# Varying a minibinder against bacteriophytochrome heme oxygenase

The target was bacteriophytochrome heme oxygenase, a bacterial enzyme that opens heme to make the pigment biliverdin. The site in question was built mostly from helices, with a few loop residues, and offered a mix of charged and nonpolar side chains.

Target sequence: MQRLKSETRPHHERTEAQVRLMDPDLTPTAYRRHLEALHGFYAPLETRLAGLGLDAVAGLSVHARWKVPLLVEDLRALGHDDASLARLPRCGELPSLAGVPEALGCLYVLEGSTLGGQLILRHLRRHFDGTPLGPFAFFRAYGDDVGPRWRAFGEAVNQASVAAADDAFDSRAVKGAQDTFDAFAAWLRREQAHASVSA

Starting minibinder, 78 residues: MDLDVLLEFSAEDFEKAFNEALDELVDVIYESKKKGYSKEQVLSKARDAMLKFIEENNLEGFKDEFFEFVEDYVDWEI

Backbone model:
């Protein structure tokens, strides 16, 4: 956990610069487009993560950490159906995630976003007060369990590093997190550029 | 914090306290970002709020865990 935090700071800062959900002039249309972009990244990424054998990581409980269902709930509340969800653009330039250490680095980014999601949730509820945009389920994430689940994730990562007894494990996890931040930032930039052309 | 207070604290009580700590941090960070405080100012305010939370809930035995969470969360957001 310590190396994940210290060695990904520039990547995290660059990615946060692309998240515009805290803007004081955020429109319902900009909110909808950002959720569509999040779905386009999370949907193919979580499918890849599901294929990496993470169920074998003690204390991770990866099957309880999927967020695409939460994005689908919020997008349906904005008027999406199965056909329109299927037509949403998907990111084709995902992190390679060669194995479990890189996948844990990727999950560090996705699980850490549940902390940031609490600030965004508070802003959205205040900013859109009186406008029924939906439950904000993605930003609510685990609800009352966000803190405990973040701690459990950190413990699972540290235990996996110790259990592997492999000097390369931590560096591979850092690489997975760096690549995930960079892929996410690049995707958000692309989707924002499309929004500006369409406006 | 003495061990007797720690032994009276159930696993459910700890999880509830940890989630309430997150809610307190969200309030501090959100309002601090709206006011445009520096990272150092935000961290100072978050630590002060967490010290008060620890004292009010008799959580001195978990102080290191809560401060690690404060630092992680502020560092994640700022």
């Amino acid at each position: 956990m310590q190396r994940l935090k210290s060695e990904t700071r520039p990547h995290h800062e660059r990615t946060e610069a692309q998240v515009r959900l805290m803007d004081p002039d955020l429109t319902p249309t900009a909110y909808r487009r950002h959720l569509e972009a999040l779905h386009g990244f999370y949907a193919p990424l979580e499918t890849r993560l599901a294929g990496l054998g993470l169920d074998a990581v003690a204390g991770l409980s990866v099957h309880a950490r999927w967020k695409v269902p939460l994005l689908v709930e919020d997008l349906r509340a904005l008027g999406h159906d199965d056909a329109s969800l299927a037509r949403l653009p998907r990111c084709g330039e995902l992190p390679s995630l060669a194995g479990v250490p890189e996948a844990l680095g990727c999950l560090y980014v996705l699980e850490g976003s549940t902390l940031g999601g609490q600030l965004i949730l508070r802003h959205l509820r205040r900013h859109f007060d009186g406008t029924p945009l939906g439950p904000f389920a993605f930003f609510r994430a685990y609800g009352d369990d966000v803190g405990p689940r973040w701690r459990a994730f950190g413990e699972a990562v540290n235990q996996a590093s110790v259990a592997a007894a492999d000097d390369a494990f931590d560096s591979r996890a850092v690489k997975g997190a760096q690549d995930t931040f960079d892929a996410f930032a690049a995707w958000l930039r692309r989707e924002q550029a499309h929004a500006s052309v369409s406006a | 914090m003495d061990l007797d207070v720690l032994l009276e604290f159930s696993a459910e009580d700890f999880e509830k306290a940890f989630n309430e700590a997150l809610d307190e941090l969200v309030d501090v960070i959100y309002e601090s970002k709206k006011k445009g405080y520096s990272k150092e100012q935000v961290l100072s305010k978050a630590r002060d709020a967490m010290l008060k939370f620890i004292e009010e809930n008799n959580l001195e035995g978990f102080k290191d865990e809560f401060f690690e969470f404060v630092e992680d969360y502020v560092d994640w957001e700022i």

All structures were predicted, and effects on binding were computed from them rather than measured. Each variant was made from the best design so far and compared with it.

## Binder helices 1 and 3

The starting design had no reliable placement on the target, so its residues had no contacts to report. The first variant changed F to Y at position 18 and W to N at position 76. Together they left a weaker predicted binder, and the start was kept. The placement stayed uncertain, so contacts offered no explanation.

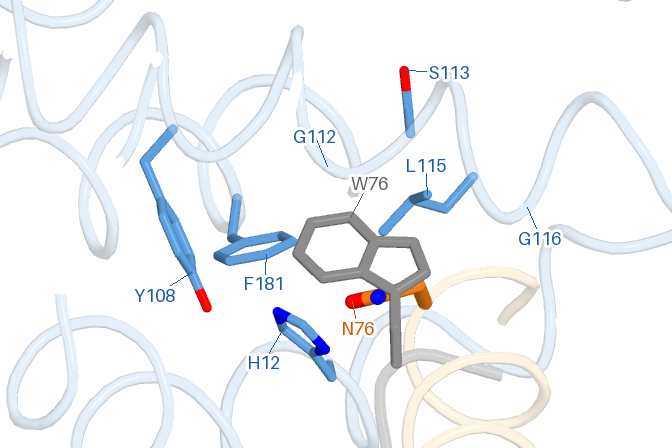
W to N at position 76 near target H12, Y108 and F181, with the old side chain gray, the new one orange and target residues blue. In every panel, a dashed line is a polar contact in that particular model; the description keeps to bonds found in a majority of the models.

Next came Y to Q at position 30, in helix 1. Predicted affinity stood about level with that of the start, which remained in place. The glutamine made no consistent contact with the target.

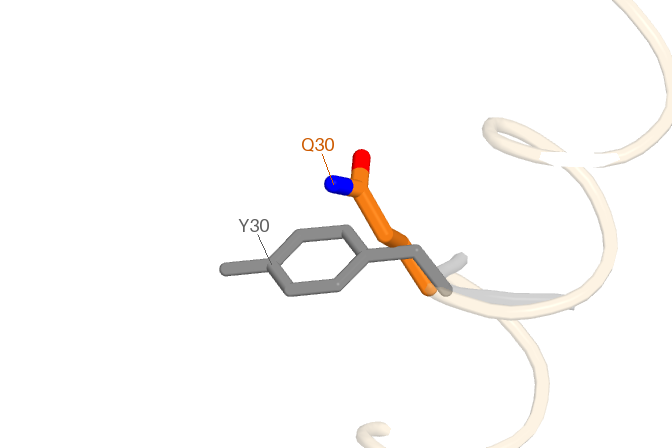
Y to Q at position 30, with the old binder overlaid on the new pose and no target residue near enough to draw.

Another variant changed Y to K at position 73, in helix 3. Modelled binding was weaker, and the change was dropped. A ring had given way to a flexible, charged chain, but without a dependable pose the cause was unclear.

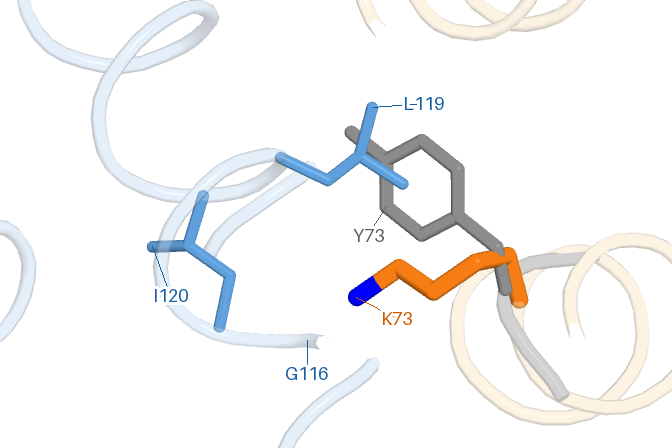
Y to K at position 73, with the old binder overlaid on the new pose, near target G116, L119 and I120.

N to R at position 19 was then paired with W to N at position 76. In their presence, predicted binding appeared diminished, so neither was kept. The complex was again too uncertain to interpret.

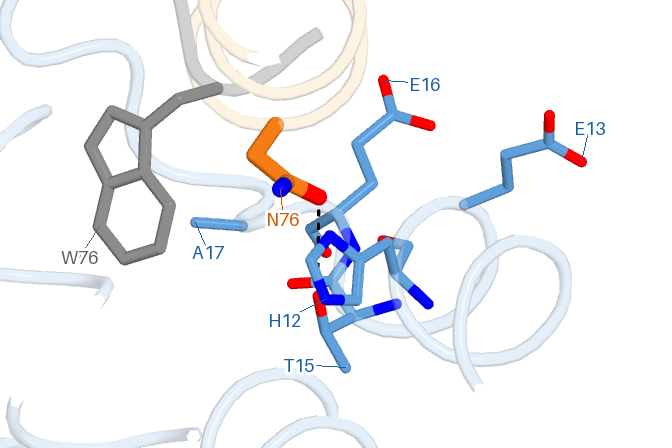
W to N at position 76, with the old binder overlaid on the new pose, near target H12, E13 and E16.

## The binder's tail and aromatic side chains

In the tail after helix 3, a variant changed E to S at position 77, whose contacts were likewise unknown. The binder was predicted to hold the target far more tightly, and this became the best design so far. It had a defined pose, with binder S77 resting against target L119. A small, neutral side chain probably suited that nonpolar neighbor better, and may have avoided repulsion from target E16 nearby.

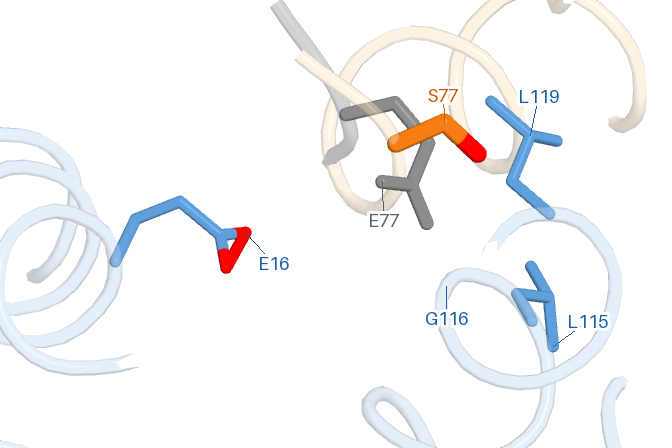
E to S at position 77, beside target E16, L115, G116 and L119.

The next variant combined Y to F at position 30 with E to N at position 68. Binder Y30 had lain against target M22, R122, H123 and R126, hydrogen bonding to H123, while binder E68 formed a salt bridge with target K5. The pair left a much weaker predicted binder and was discarded.

Binder F30 touched target M22, L119 and H123 but had no hydroxyl for the hydrogen bond, and binder N68 made no lasting contact. Salt bridges from binder E31 to target R126 and binder D75 to target R9 also disappeared. These polar losses plausibly explained the drop, though the two changes could not be separated.

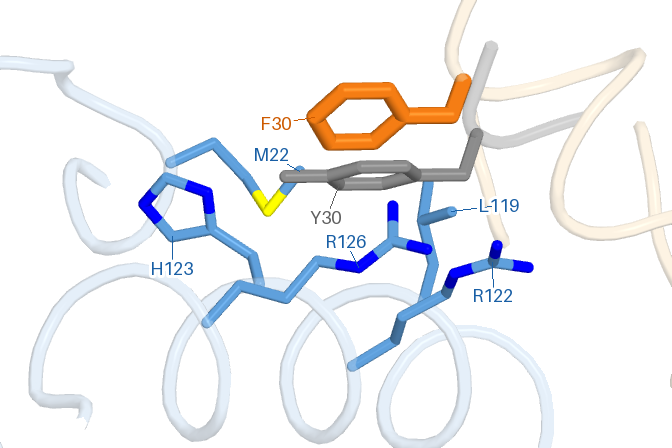
Y to F at position 30, among target M22, L119, R122, H123 and R126.

W to N at position 76 was then tested alone. The tryptophan had nestled among target H12, Y108, V109, G112, S113, L115, W150 and F181. Predicted affinity fell far below that of the best design so far, so W76 stayed. The variant had no reliable pose, suggesting that the broad ring anchored the binder in a largely nonpolar pocket that a small amide could not fill.

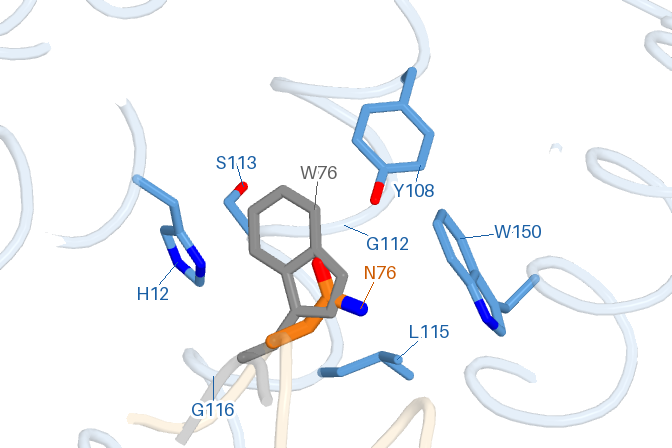
W to N at position 76, among target H12, Y108, G112, L115 and W150.

Another single change was Y to W at position 30, replacing the tyrosine that hydrogen bonded to target H123. Computed binding was weaker, and the tyrosine was retained. Binder W30 met target M22, L119 and H123, but lost the hydrogen bond and the packing against R122 and R126. Binder E31 also lost its bridge to target R126. As with phenylalanine, a ring alone seemed insufficient in this pose, pointing to a role for the hydroxyl.

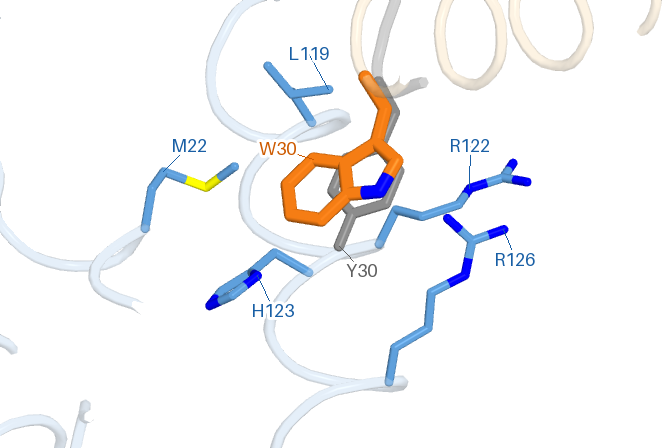
Y to W at position 30, beside target M22, L119, R122, H123 and R126.

E to V at position 15 came with W to Y at position 76. Binder E15 had leaned on target P148, and binder W76 had occupied the pocket. With both changes, predicted binding appeared greatly diminished, and they were set aside. The pose became uncertain again. Tyrosine's smaller, more polar ring may have fitted the pocket poorly, although the valine could have contributed.

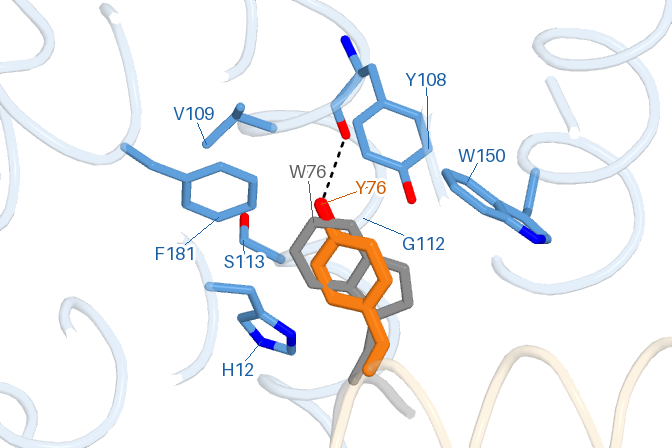
W to Y at position 76, among target H12, Y108, V109, W150 and F181.

## Helix 1 and the charged rim

A variant changed A to E at position 11 and F to Y at position 18. Binder A11 had no persistent target contact, while binder F18 packed against target R151. The binder was expected to hold on more tightly than the best design so far, and both changes were carried forward.

Binder E11 stayed clear of the target and Y18 only grazed target R151, but binder V26 gained packing against target Q118 and L119. Helix 1 may have settled differently, though the contacts did not show which change was responsible.

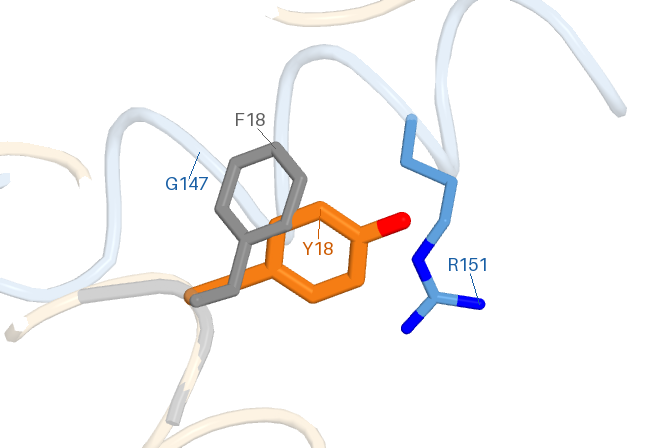
F to Y at position 18, near target G147 and R151.

Next were L to R at position 22 and S to D at position 77. Binder L22 had no regular partner, and binder S77 rested on target L119. These changes left a weaker predicted binder and were not adopted.

Binder R22 formed a salt bridge with target D144, and binder Y18 gained packing and a backbone hydrogen bond at target G147. However, binder D77 merely brushed target E16, G116 and L119, and binder F69 came away from target G147 and W150. Like the original glutamate, an acid at position 77 may have been unwelcome near target E16, although this pair did not isolate it.

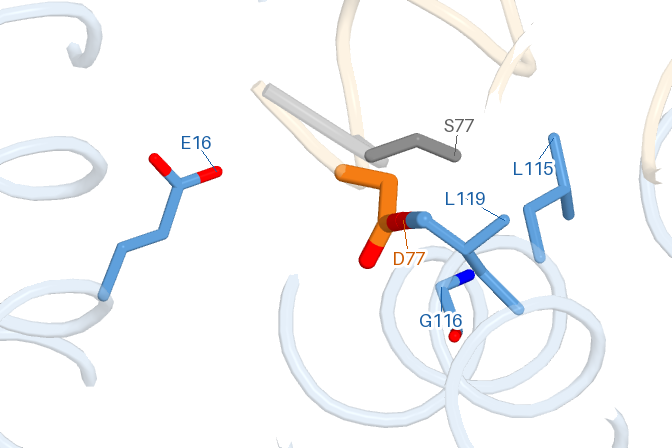
S to D at position 77, beside target E16, L115, G116 and L119.

K to E at position 33 was combined with E to H at position 68. In the best design so far, binder K33 only skimmed target L119, and binder E68 only skimmed target K5. Predicted affinity stood far below that design's, and the pair was dropped.

Binder E33 still grazed target L119, while H68 had no stable contact. Packing shifted elsewhere: binder Y18, L22 and Y30 gained contacts, but V26 left target L119 and Y73 left target Q118. Losing an acid near the target's positive charges may have mattered, but the contacts did not readily explain so large a drop.

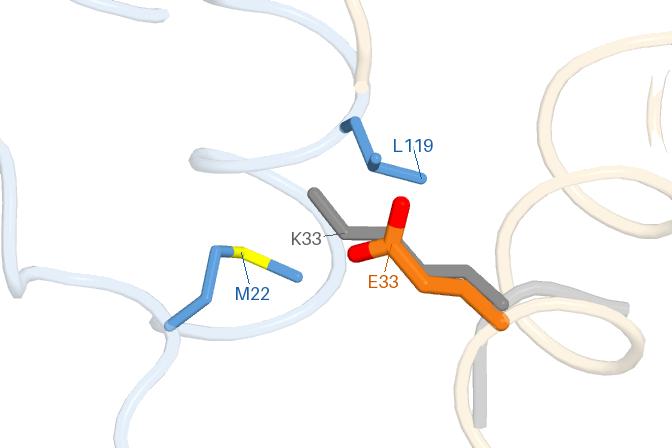
K to E at position 33, near target M22 and L119.

The following variant changed K to L at position 39, in helix 2, and D to F at position 72. Binder K39 had sat near the like charge of target R9. Binder D72 had formed a salt bridge with target K5, and both packed against and hydrogen bonded to target W150. Modelled binding was weaker, so both originals stayed.

Binder L39 hardly reached target R9, and binder F72 spread over target M1, Q2, K5, Y108 and W150. Amid other shifts, binder E65 gained a bridge to target R151, while binder V26 and F69 lost packing. The new ring probably could not replace the aspartate's well-matched polar bonds.

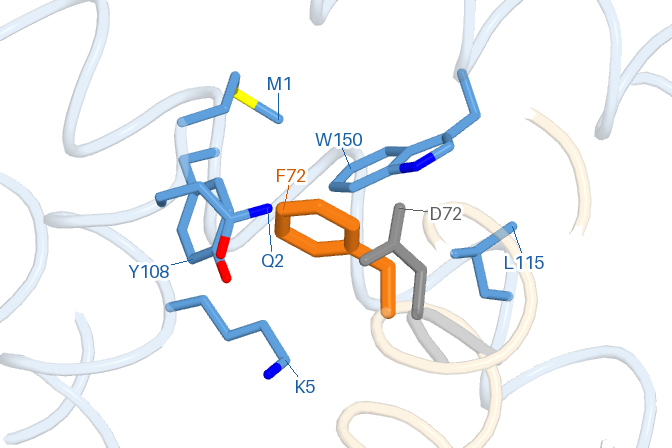
D to F at position 72, among target M1, Q2, K5, Y108 and W150.

L to S at position 22 was paired with K to D at position 39, replacing a leucine with no firm contact and the lysine near target R9. Predicted binding appeared essentially unaffected, and the best design so far was kept. Neither new residue engaged the target consistently, and binder F69 lost its packing on target W150. Removing the like charge brought no evident net benefit in this pairing.

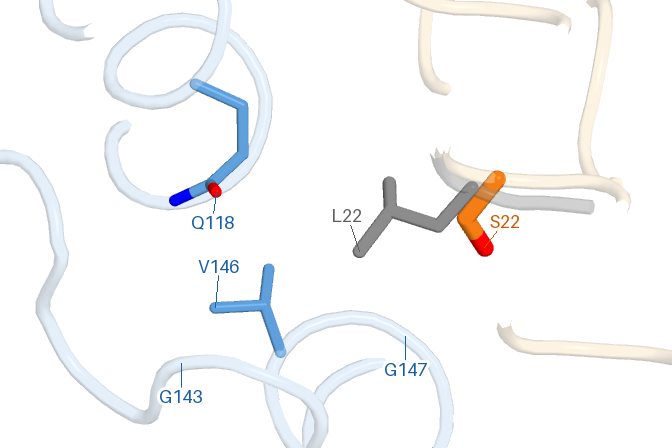
L to S at position 22, near target Q118, G143, V146 and G147.

## The pocket and the surface around target R151

A variant joined E to D at position 15 with W to N at position 76. Binder E15 by then had no sustained contact, while W76 still filled its pocket. The binder was predicted to hold on far more loosely, and the variant was discarded.

Binder D15 packed against target P148 and formed a salt bridge with R151. Binder N76 touched target G112 and L115, with a hydrogen bond between its backbone and that of target G116. Binder Y18 and L22 gained packing as V26 lost some. The new contacts apparently could not compensate for the missing tryptophan.

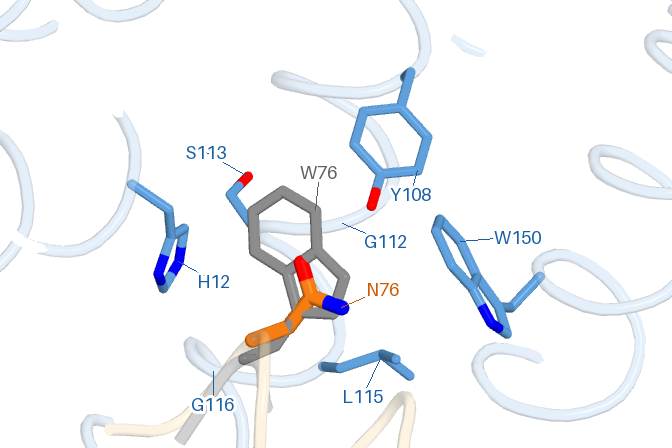
W to N at position 76, surrounded by target H12, Y108, G112, L115, G116 and W150.

F to Y at position 14 altered a residue with no regular target contact. It left a weaker predicted binder and was not kept. Binder Y14 just reached target R151, binder Y18 gained packing on target G147 and R151, and binder E65 bridged to target R151. These gains did not explain the outcome; the hydroxyl may have disturbed the binder's own packing.

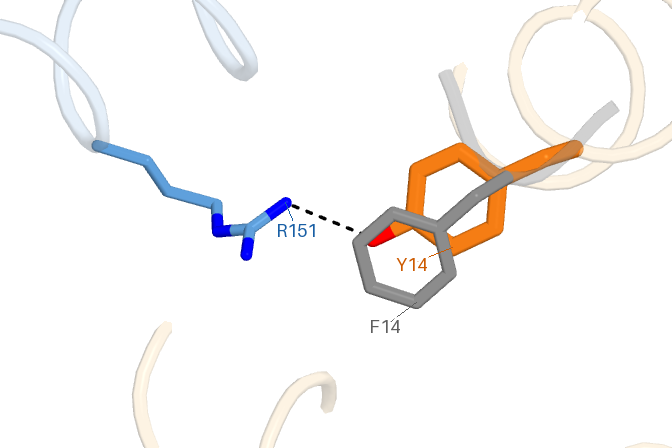
F to Y at position 14, near target R151.

K to E at position 16 came with F to Y at position 69. Binder K16 had no steady partner, and binder F69 lay against target G147 and W150. Predicted affinity stood above that of the best design so far, and both changes were adopted.

Binder E16 remained uninvolved, while binder Y69 packed against target G147 and R151 and hydrogen bonded to the G147 backbone. Binder E65 and E68 both gained salt bridges to target R151, although binder D23 came near the like charge of target D144. A glycine leaves its backbone accessible, so the hydroxyl was a plausible contributor, but it was never tested alone.

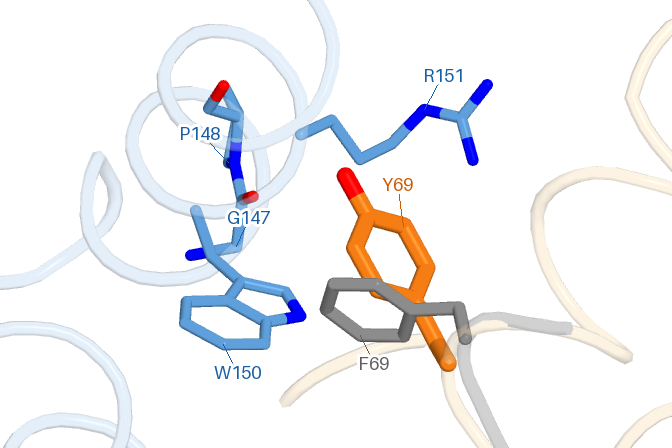
F to Y at position 69, beside target G147, P148, W150 and R151.

## The whole interface

That variant was the best overall, with a confidently modelled interface and far stronger predicted binding than the start. It carried A to E at position 11, K to E at position 16, F to Y at positions 18 and 69, and E to S at position 77.

Final sequence: MDLDVLLEFSEEDFEEAYNEALDELVDVIYESKKKGYSKEQVLSKARDAMLKFIEENNLEGFKDEFFEYVEDYVDWSI

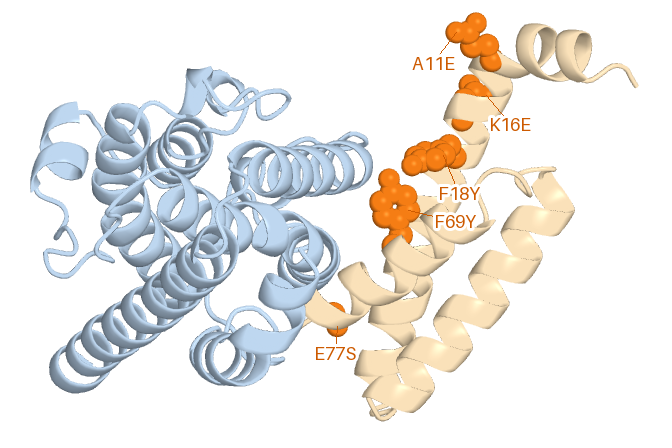
The final complex, with the target pale blue, the binder pale orange and side chains that differ from the start as orange spheres.

The predictions favored tryptophan at binder position 76 to fill the pocket lined by target H12, Y108, W150 and F181, followed by a small, neutral serine at 77 against target L119. They favored tyrosine at binder position 30 to hydrogen bond with target H123. Binder tyrosines at 69 and 73 reached the target G147 backbone, while binder V26, I29 and I78 supplied nonpolar packing.

Around that core, the favored design answered positive charges with acids: binder D72 met target K5, D75 met R9, D23 and D27 met R122, E31 met R126, and E65 and E68 met R151. The predictions argued against shrinking binder W76, swapping Y30 for another ring or placing an acid at 77. On the evidence of paired changes only, they also disfavored removing the acids at 68 and 72.